Researcher: The target is 8-oxo-dGTP diphosphatase from Maritalea: MSNSVNVVSAALFDGDNVLLVQRKHPPFQHYWSLPGGHMQPDESAKDAIQREILEETGLSVSQFHEVQQHASAGYTLQVFVAHADIAKAQALDDAAAVQIASLHDVPDLTYTPDLWTIIRAAHQRLTEL

The starting design is a 63-residue minibinder: MSPEEIVRYMMEIIERREEEERRRREHSRRARREFVESLISDLARAFGMSPEAVRLLLFVYLN

Modelled complex:
């Protein structure tokens, strides 16, 4: 029996700068991505993303806004956006590093598939609030 | 095929392709981008998925 796993991720902004985390392990080792992860049982998506951000980066963020949901091959991802003091972020848990990147610079980074498309959608959502 | 089986087989293919790419002499940013695009296309064909669906699945799983 296959199971769908609900997954969450967040683009955290300070102005036009977004927080990225670097993959620690293969595949795509050292590629940049967004913080996030799988939801736990009986956890809301907003609670999950708040927990994942704290675990991976040390940031306490609570004002998340929904951007989009995506479903592929039995997984459903909820993307969030929030404003945060990302200068305080740390590389914790399984992250090899963190980076604060301007939107201008993100396209030139080595990043996991679809990251830039998702970041653009999140930024637009934030400007519409 | 279950979502877990799809991911397992994709990860096996990706790992083999990454090992092959590491043995090549050129590792420019352009070469890495071309590698990723070629990998996405090959996975899409192998699993009967659109390239967009493959990108999303990898984004979801690899976070």
């Amino acid at each position: 029996m296959s199971n769908s796993v609900n997954v969450v991720s967040a683009a955290l902004f300070d102005g036009d700068n977004v927080l990225l985390v670097q993959r620690k392990h293969p595949p795509f080792q050292h590629y940049w991505s967004l913080p996030g992860g799988h939801m736990q049982p009986d956890e809301s998506a907003k609670d999950a993303i708040q927990r994942e951000i704290l675990e991976e980066t040390g940031l306490s963020v609570s004002q998340f806004h929904e951007v989009q949901q995506h479903a592929s091959a039995g997984y459903t991802l909820q993307v969030f956006v929030a404003h945060a003091d990302i200068a305080k972020a740390q590389a914790l848990d399984d992250a090899a590093a963190v980076q604060i990147a301007s939107l201008h610079d993100v396209p030139d980074l080595t990043y996991t598939p679809d990251l830039w498309t998702i970041i653009r959608a999140a930024h637009q959502r934030l400007t519409e609030l | 095929m279950s979502p877990e089986e799809i991911v397992r087989y994709m990860m096996e293919i990706i790992e083999r392709r990454e090992e092959e790419e590491r043995r090549r002499r050129e590792h420019s940013r352009r070469a890495r981008r071309e590698f990723v695009e070629s990998l996405i296309s090959d996975l899409a064909r192998a699993f009967g998925m659109s390239p967009e669906a493959v990108r999303l699945l990898l984004f979801v799983y690899l976070n």

How does it sit on the target?

Modeller: Every structure and binding outcome here comes from computation, not measurement. The binder's third helix supplies much of the interface: L57 lies against target Y75, L58 against target P113, F59 against target L77, L115 and I118, and V60 against target V7, Y75 and L77. The first helix covers target P27 and F28, while the second reaches target Y31, D108 and T110.

Researcher: What does M11→Y do in the binder's first helix?

Modeller: Predicted affinity decreases. Methionine rests on target P27, and the more rigid tyrosine may fit there less easily, but the variant's placement is too uncertain to tell.

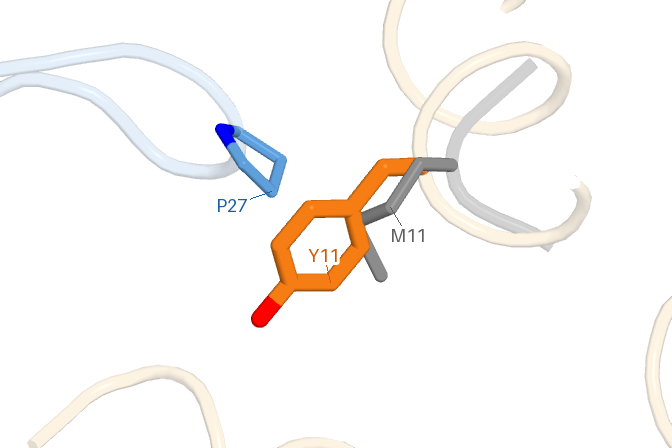
M11→Y beside target P27, with the old side chain gray, the new one orange and target residues blue. In every panel, a dashed line is a polar contact in that particular model; the text follows the consensus of the predictions, so the two can differ.

Researcher: And L58→N, in the third helix?

Modeller: It is predicted to be strongly deleterious. Leucine covers the nonpolar ring of target P113, which a shorter, polar amide would probably do poorly. No reliable bound arrangement emerges.

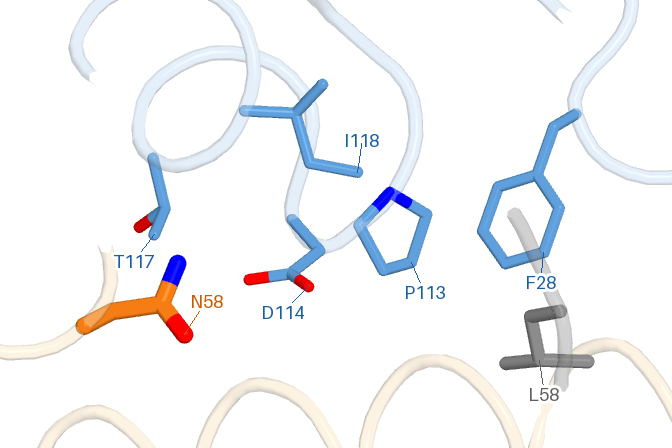
L58→N overlaid on the baseline's pose, near target F28, P113 and I118.

Researcher: What about E4→T in the first helix with A53→V in the third?

Modeller: Predicted affinity falls sharply. In the baseline, E4 only grazes target Y75, while the A53 backbone hydrogen-bonds to target S72. Both replacements are beta-branched, which helices generally disfavor, and valine might crowd that close approach. The new contacts are uncertain, and neither mutation can be blamed alone.

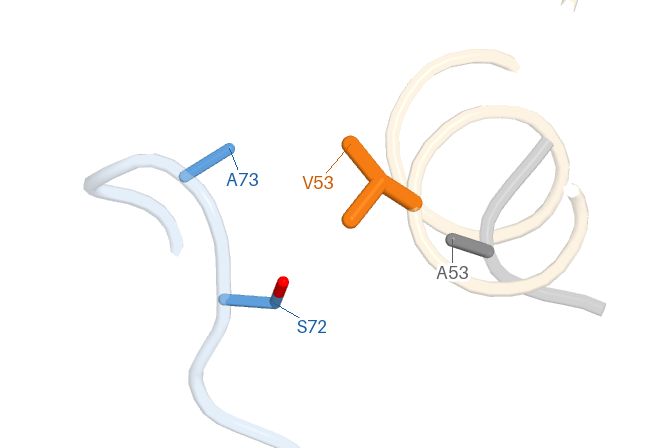
A53→V beside target S72 and A73.

Researcher: How does M49→Q fare, in the loop before the third helix?

Modeller: It lowers predicted affinity. Methionine makes only glancing contact with target S72, and the variant cannot be placed reliably, so the contacts leave this unexplained.

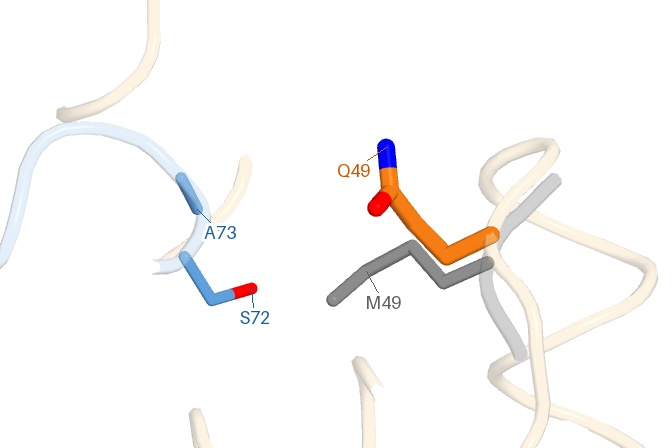
M49→Q near target S72 and A73.

Researcher: And L57→Q, in the third helix?

Modeller: The mutation is predicted to be deleterious. Leucine lies across target S72, A73 and Y75. Glutamine's position is unresolved, but its amide is probably a poorer partner for a methyl group and an aromatic ring.

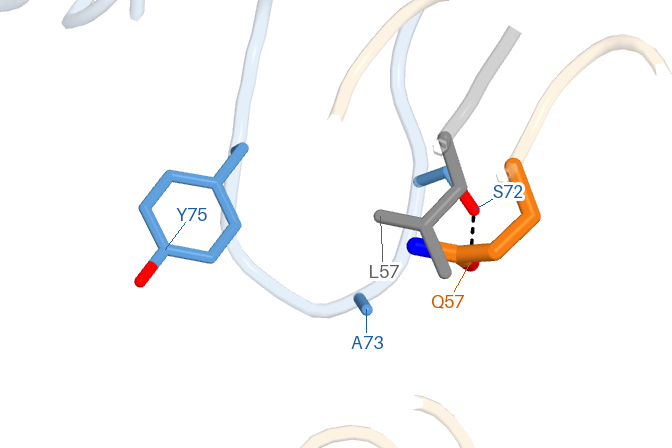
L57→Q beside target S72, A73 and Y75.

Researcher: What happens with F59→K, two residues along?

Modeller: Predicted affinity decreases greatly. Phenylalanine sits among target L77, L115 and I118, where burying a lysine's charge would likely be costly. The variant has no dependable binding geometry.

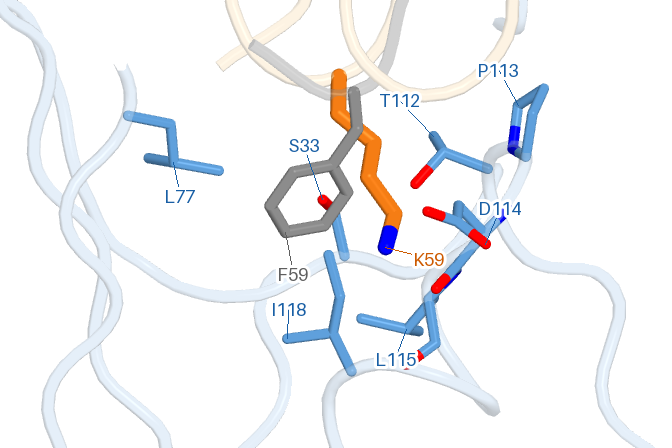
F59→K overlaid on the baseline's pose, near target L77, L115 and I118.

Researcher: Suppose that helix takes R55→F and L56→K together?

Modeller: The pair is predicted to be highly deleterious. In the baseline, R55 lies against the acidic target D114, and L56 against target H70. Swapping the order of charged and hydrophobic side chains may mismatch both sites, though their effects are inseparable and the resulting complex is uncertain.

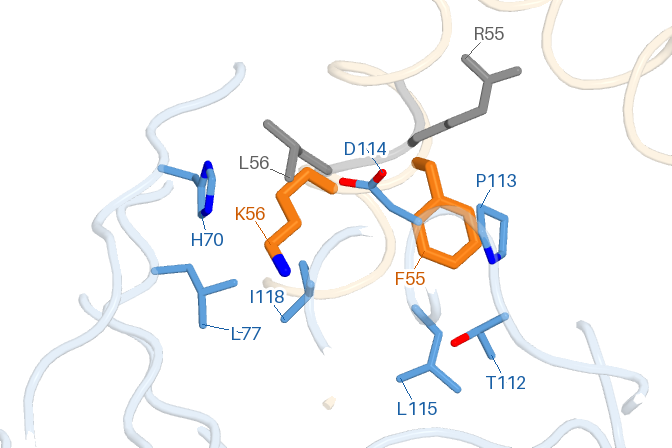
R55→F and L56→K overlaid on the baseline's pose, near target H70 and D114.

Researcher: What about E52→S, near the start of that helix?

Modeller: Predicted affinity increases, and this variant becomes the baseline. Neither side chain holds a lasting contact with the target, so the effect seems indirect. Binder E15, L56 and F59 gain contacts with target P26, S72 and H70 respectively, while binder P3, V7 and L39 each lose one. The binder may settle a little differently.

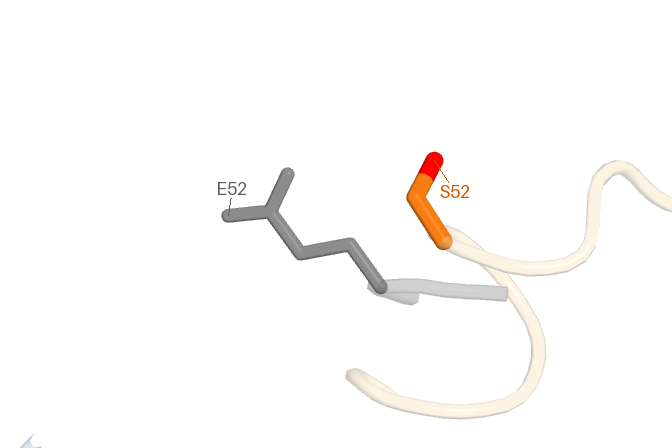
E52→S, with no target residue close enough to be drawn.

Researcher: From there, what does E15→Y do in the first helix?

Modeller: It reduces predicted affinity. Tyrosine meets target P26, as glutamate does. Some contacts appear elsewhere, but binder Y61 leaves target P27, and binder L62 loses target T112 and a backbone hydrogen bond to target S33. The larger ring may shift the binder at the expense of its C-terminal end.

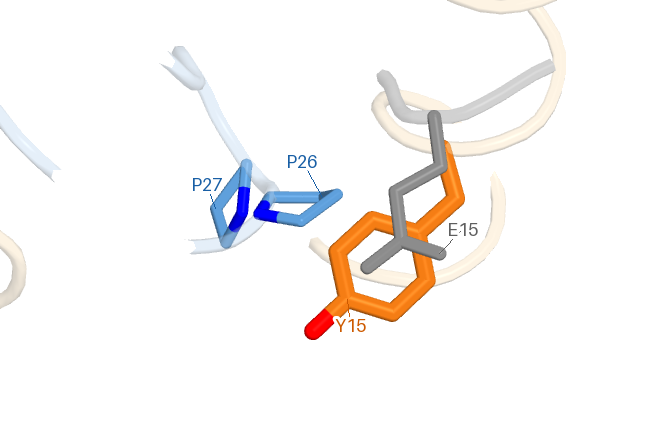
E15→Y beside target P26 and P27.

Researcher: And R55→Y alone, in the third helix?

Modeller: There is a large decrease in predicted affinity. In this baseline, arginine forms a salt bridge with target D114. Tyrosine has neither its charge nor its flexibility, and either could matter, since no clear bound orientation is found.

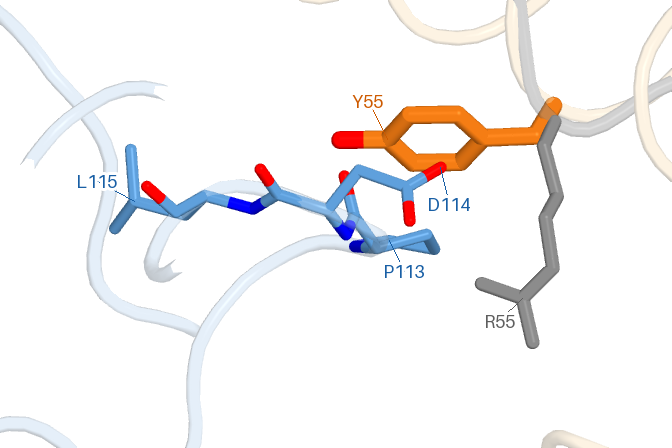
R55→Y overlaid on the baseline's pose, near target P113, D114 and L115.

Researcher: How about R33→K in the second helix with N63→L at the C-terminus?

Modeller: Together they are predicted to be beneficial, and both join the baseline. Binder position 33 has no persistent target contact either way. At position 63, asparagine only brushes several residues, including target V8, L34 and L77, whereas leucine settles against target S9. Leucine plausibly suits these largely nonpolar surroundings, although its contribution is not isolated. Among other shifts, binder R55 gains contact with target P113 and loses its salt bridge, so that bridge seems dispensable.

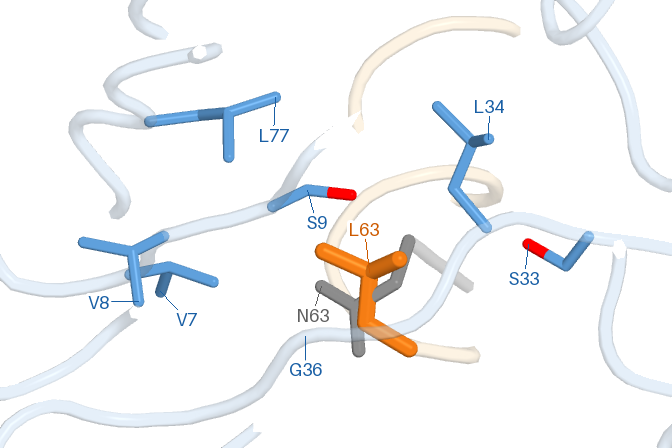
N63→L among target V8, S9, S33, L34 and L77.

Researcher: What do L58→V and L62→E do in the third helix?

Modeller: Predicted affinity drops steeply. Valine keeps target P113, adds target F28 and makes a backbone hydrogen bond to target R23. In the baseline, however, L62 bonds to that arginine and nestles among target R23, P27, F28 and T112, while glutamate merely skims target P26. Binder F59 also loses target L115. Vacating the leucine's site is a plausible cause, but the valine may contribute.

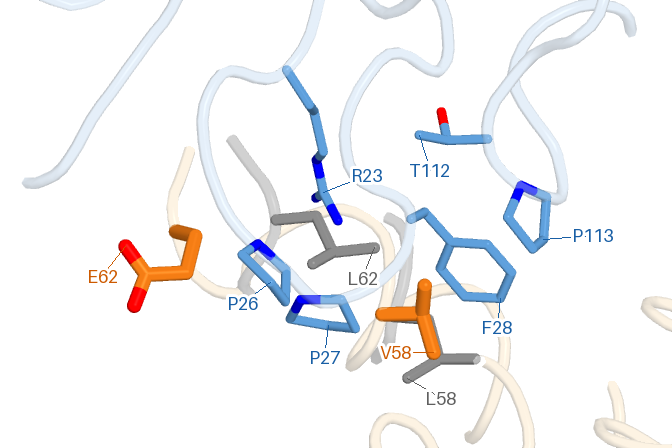
L58→V and L62→E near target R23, P27, F28 and P113.

Researcher: And F59→Q?

Modeller: It is predicted to be very deleterious. Phenylalanine here fits against target L34, L77, L115 and I118, while glutamine makes only marginal contacts, and binder L58 and V60 lose contacts too. With lysine and neutral glutamine both faring badly, the site appears to need hydrophobic bulk.

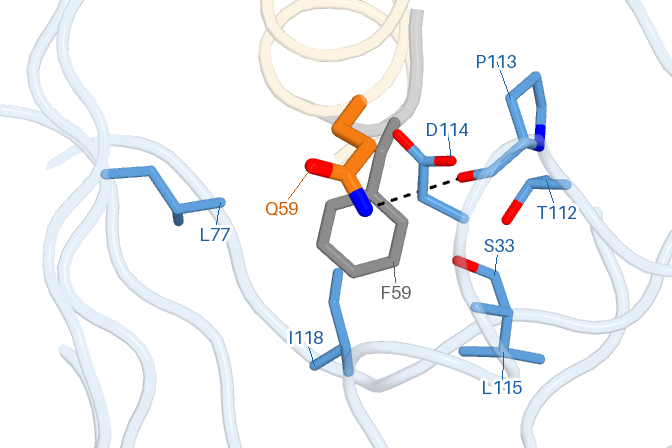
F59→Q near target L77, L115 and I118.

Researcher: What comes of L57→Y?

Modeller: Predicted affinity is much lower. Tyrosine retains leucine's contacts with target A73 and Y75, and adds a hydrogen bond to that alanine's backbone. Among the changes elsewhere, binder P3 loses target A73 and binder V60 loses target L77, so the ring may displace its neighbors. Taken with glutamine, this suggests a preference for a medium-sized nonpolar side chain.

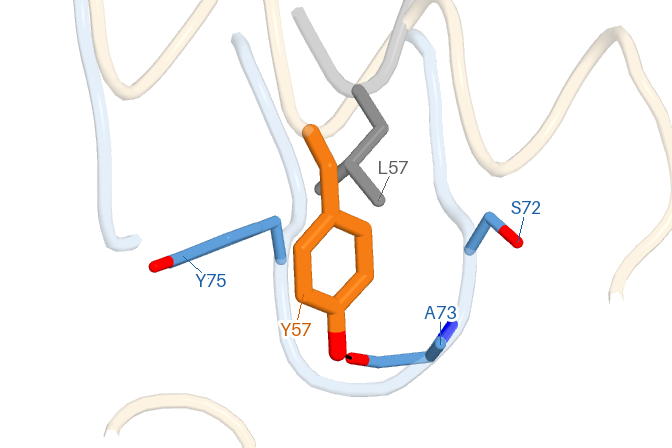
L57→Y beside target S72, A73 and Y75.

Researcher: What about E18→M in the first helix with M49→S in the loop?

Modeller: The combination greatly decreases predicted affinity. Glutamate touches target P27 and hydrogen-bonds to the backbone of target F28; methionine instead leans on target F28 and Y31 without that bond. S49 gives up a faint contact with target S72. The missing bond may matter, but M49→Q is unfavorable alone, so either position could be responsible.

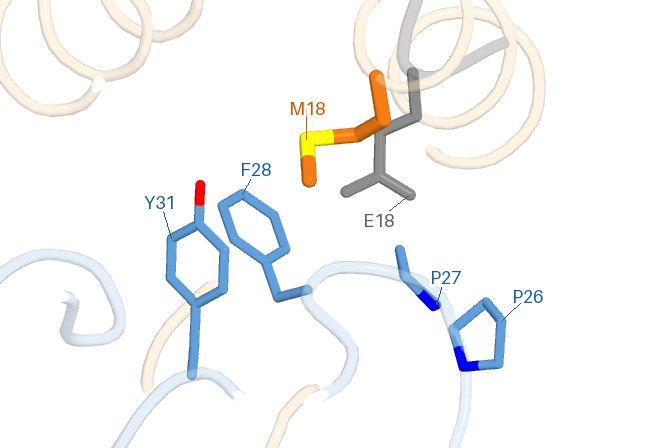
E18→M near target P27, F28 and Y31.

Researcher: How does V7→F fare in the binder's first helix?

Modeller: It is predicted to be deleterious. Valine just reaches target Y75, while phenylalanine, despite its size, finds no consistent partner. Binder M11 gains contact with target P27, and the contacts offer no clear reason for the decline.

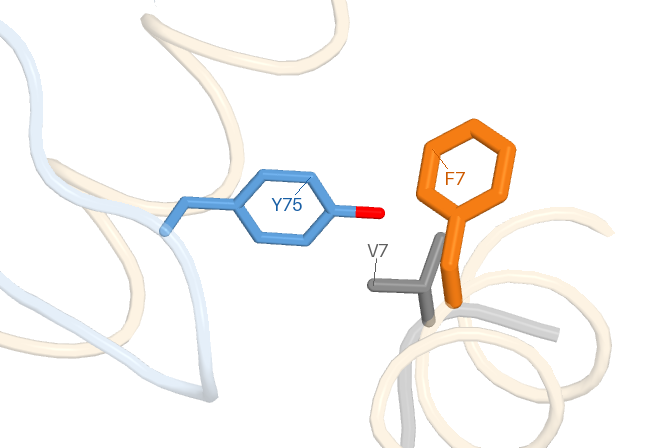
Binder V7→F near target Y75.

Researcher: And R32→Q in the second helix with R55→K in the third?

Modeller: Predicted affinity goes down. Glutamine preserves the hydrogen bond to target T110, and lysine still lies against target P113 and D114. With the same partners retained, the contacts do not reveal why, or which mutation matters.

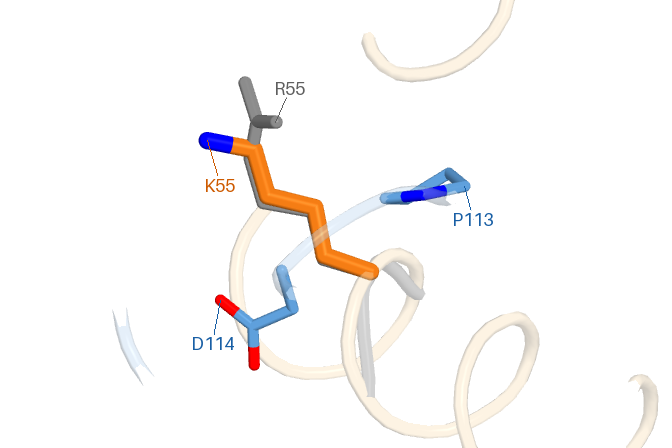
R55→K beside target P113 and D114.

Researcher: What does L63→Y do at the C-terminus?

Modeller: It brings a large loss of predicted affinity. Tyrosine keeps leucine's contact with target S9, extends to target V7, L34, G36 and G37, and hydrogen-bonds to the backbone of target L34. Yet alongside some gains elsewhere, binder I14 loses target F28 and binder R55 loses target P113. Accommodating the ring may compromise the wider fit, despite the extra local contacts.

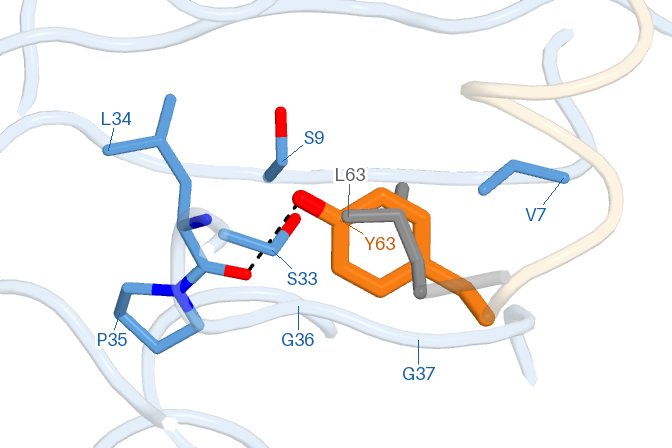
L63→Y among target V7, S9, L34, G36 and G37.

Researcher: And V60→I, in the third helix?

Modeller: Predicted affinity increases, and the mutation is kept. Isoleucine touches target V7, Y75 and L77, just as valine does. Its extra carbon probably fills this hydrophobic patch more completely, and isoleucine also tends to suit helices better.

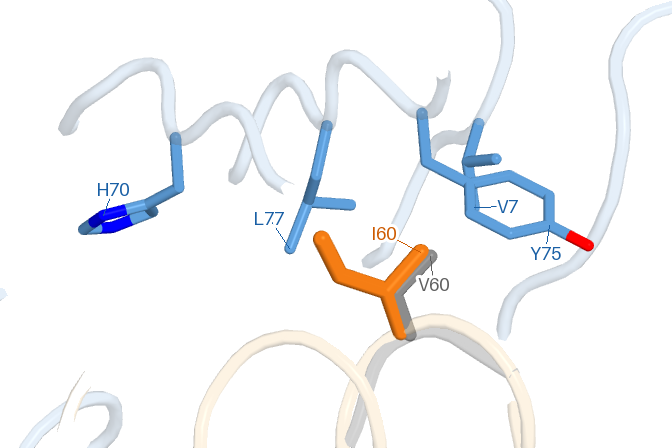
V60→I among target V7, Y75 and L77.

Researcher: Which design comes out best overall?

Modeller: The one carrying R33→K, E52→S, V60→I and N63→L, which has a confidently modelled interface and much higher predicted affinity than the start: MSPEEIVRYMMEIIERREEEERRRREHSRRARKEFVESLISDLARAFGMSPSAVRLLLFIYLL

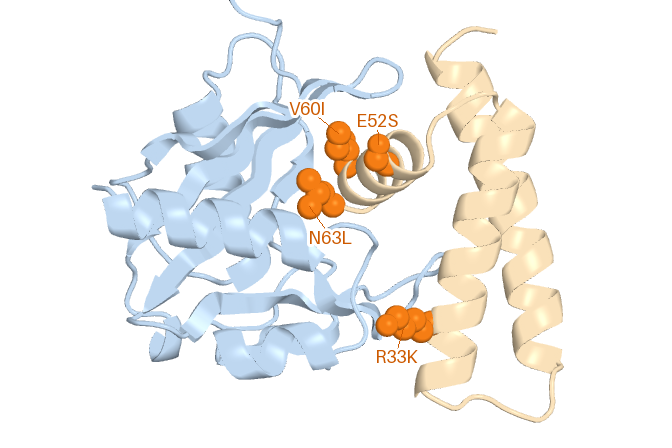
The final complex, with the target pale blue, the binder pale orange and side chains that differ from the start as orange spheres.

Researcher: So what does this target want from a binder?

Modeller: The predictions favor a closely fitted, hydrophobic third helix. That means phenylalanine at 59 against target L77, L115 and I118, isoleucine at 60 against target V7, Y75 and L77, and leucines at 57 and 58 against target Y75 and P113 respectively. Leucines at 56, 62 and 63 also look suitable, though much of that evidence comes from paired mutations.

Around this core, they favor arginine at 55 beside target D114, serine over glutamate at 52, methionine at 11 and 49 and, less certainly, glutamate at 18 bonded to the backbone of target F28. They argue against polar or charged replacements on the hydrophobic face, and against the aromatic rings tried at binder positions 7, 11, 15, 55, 57 and 63, even where a ring adds a hydrogen bond.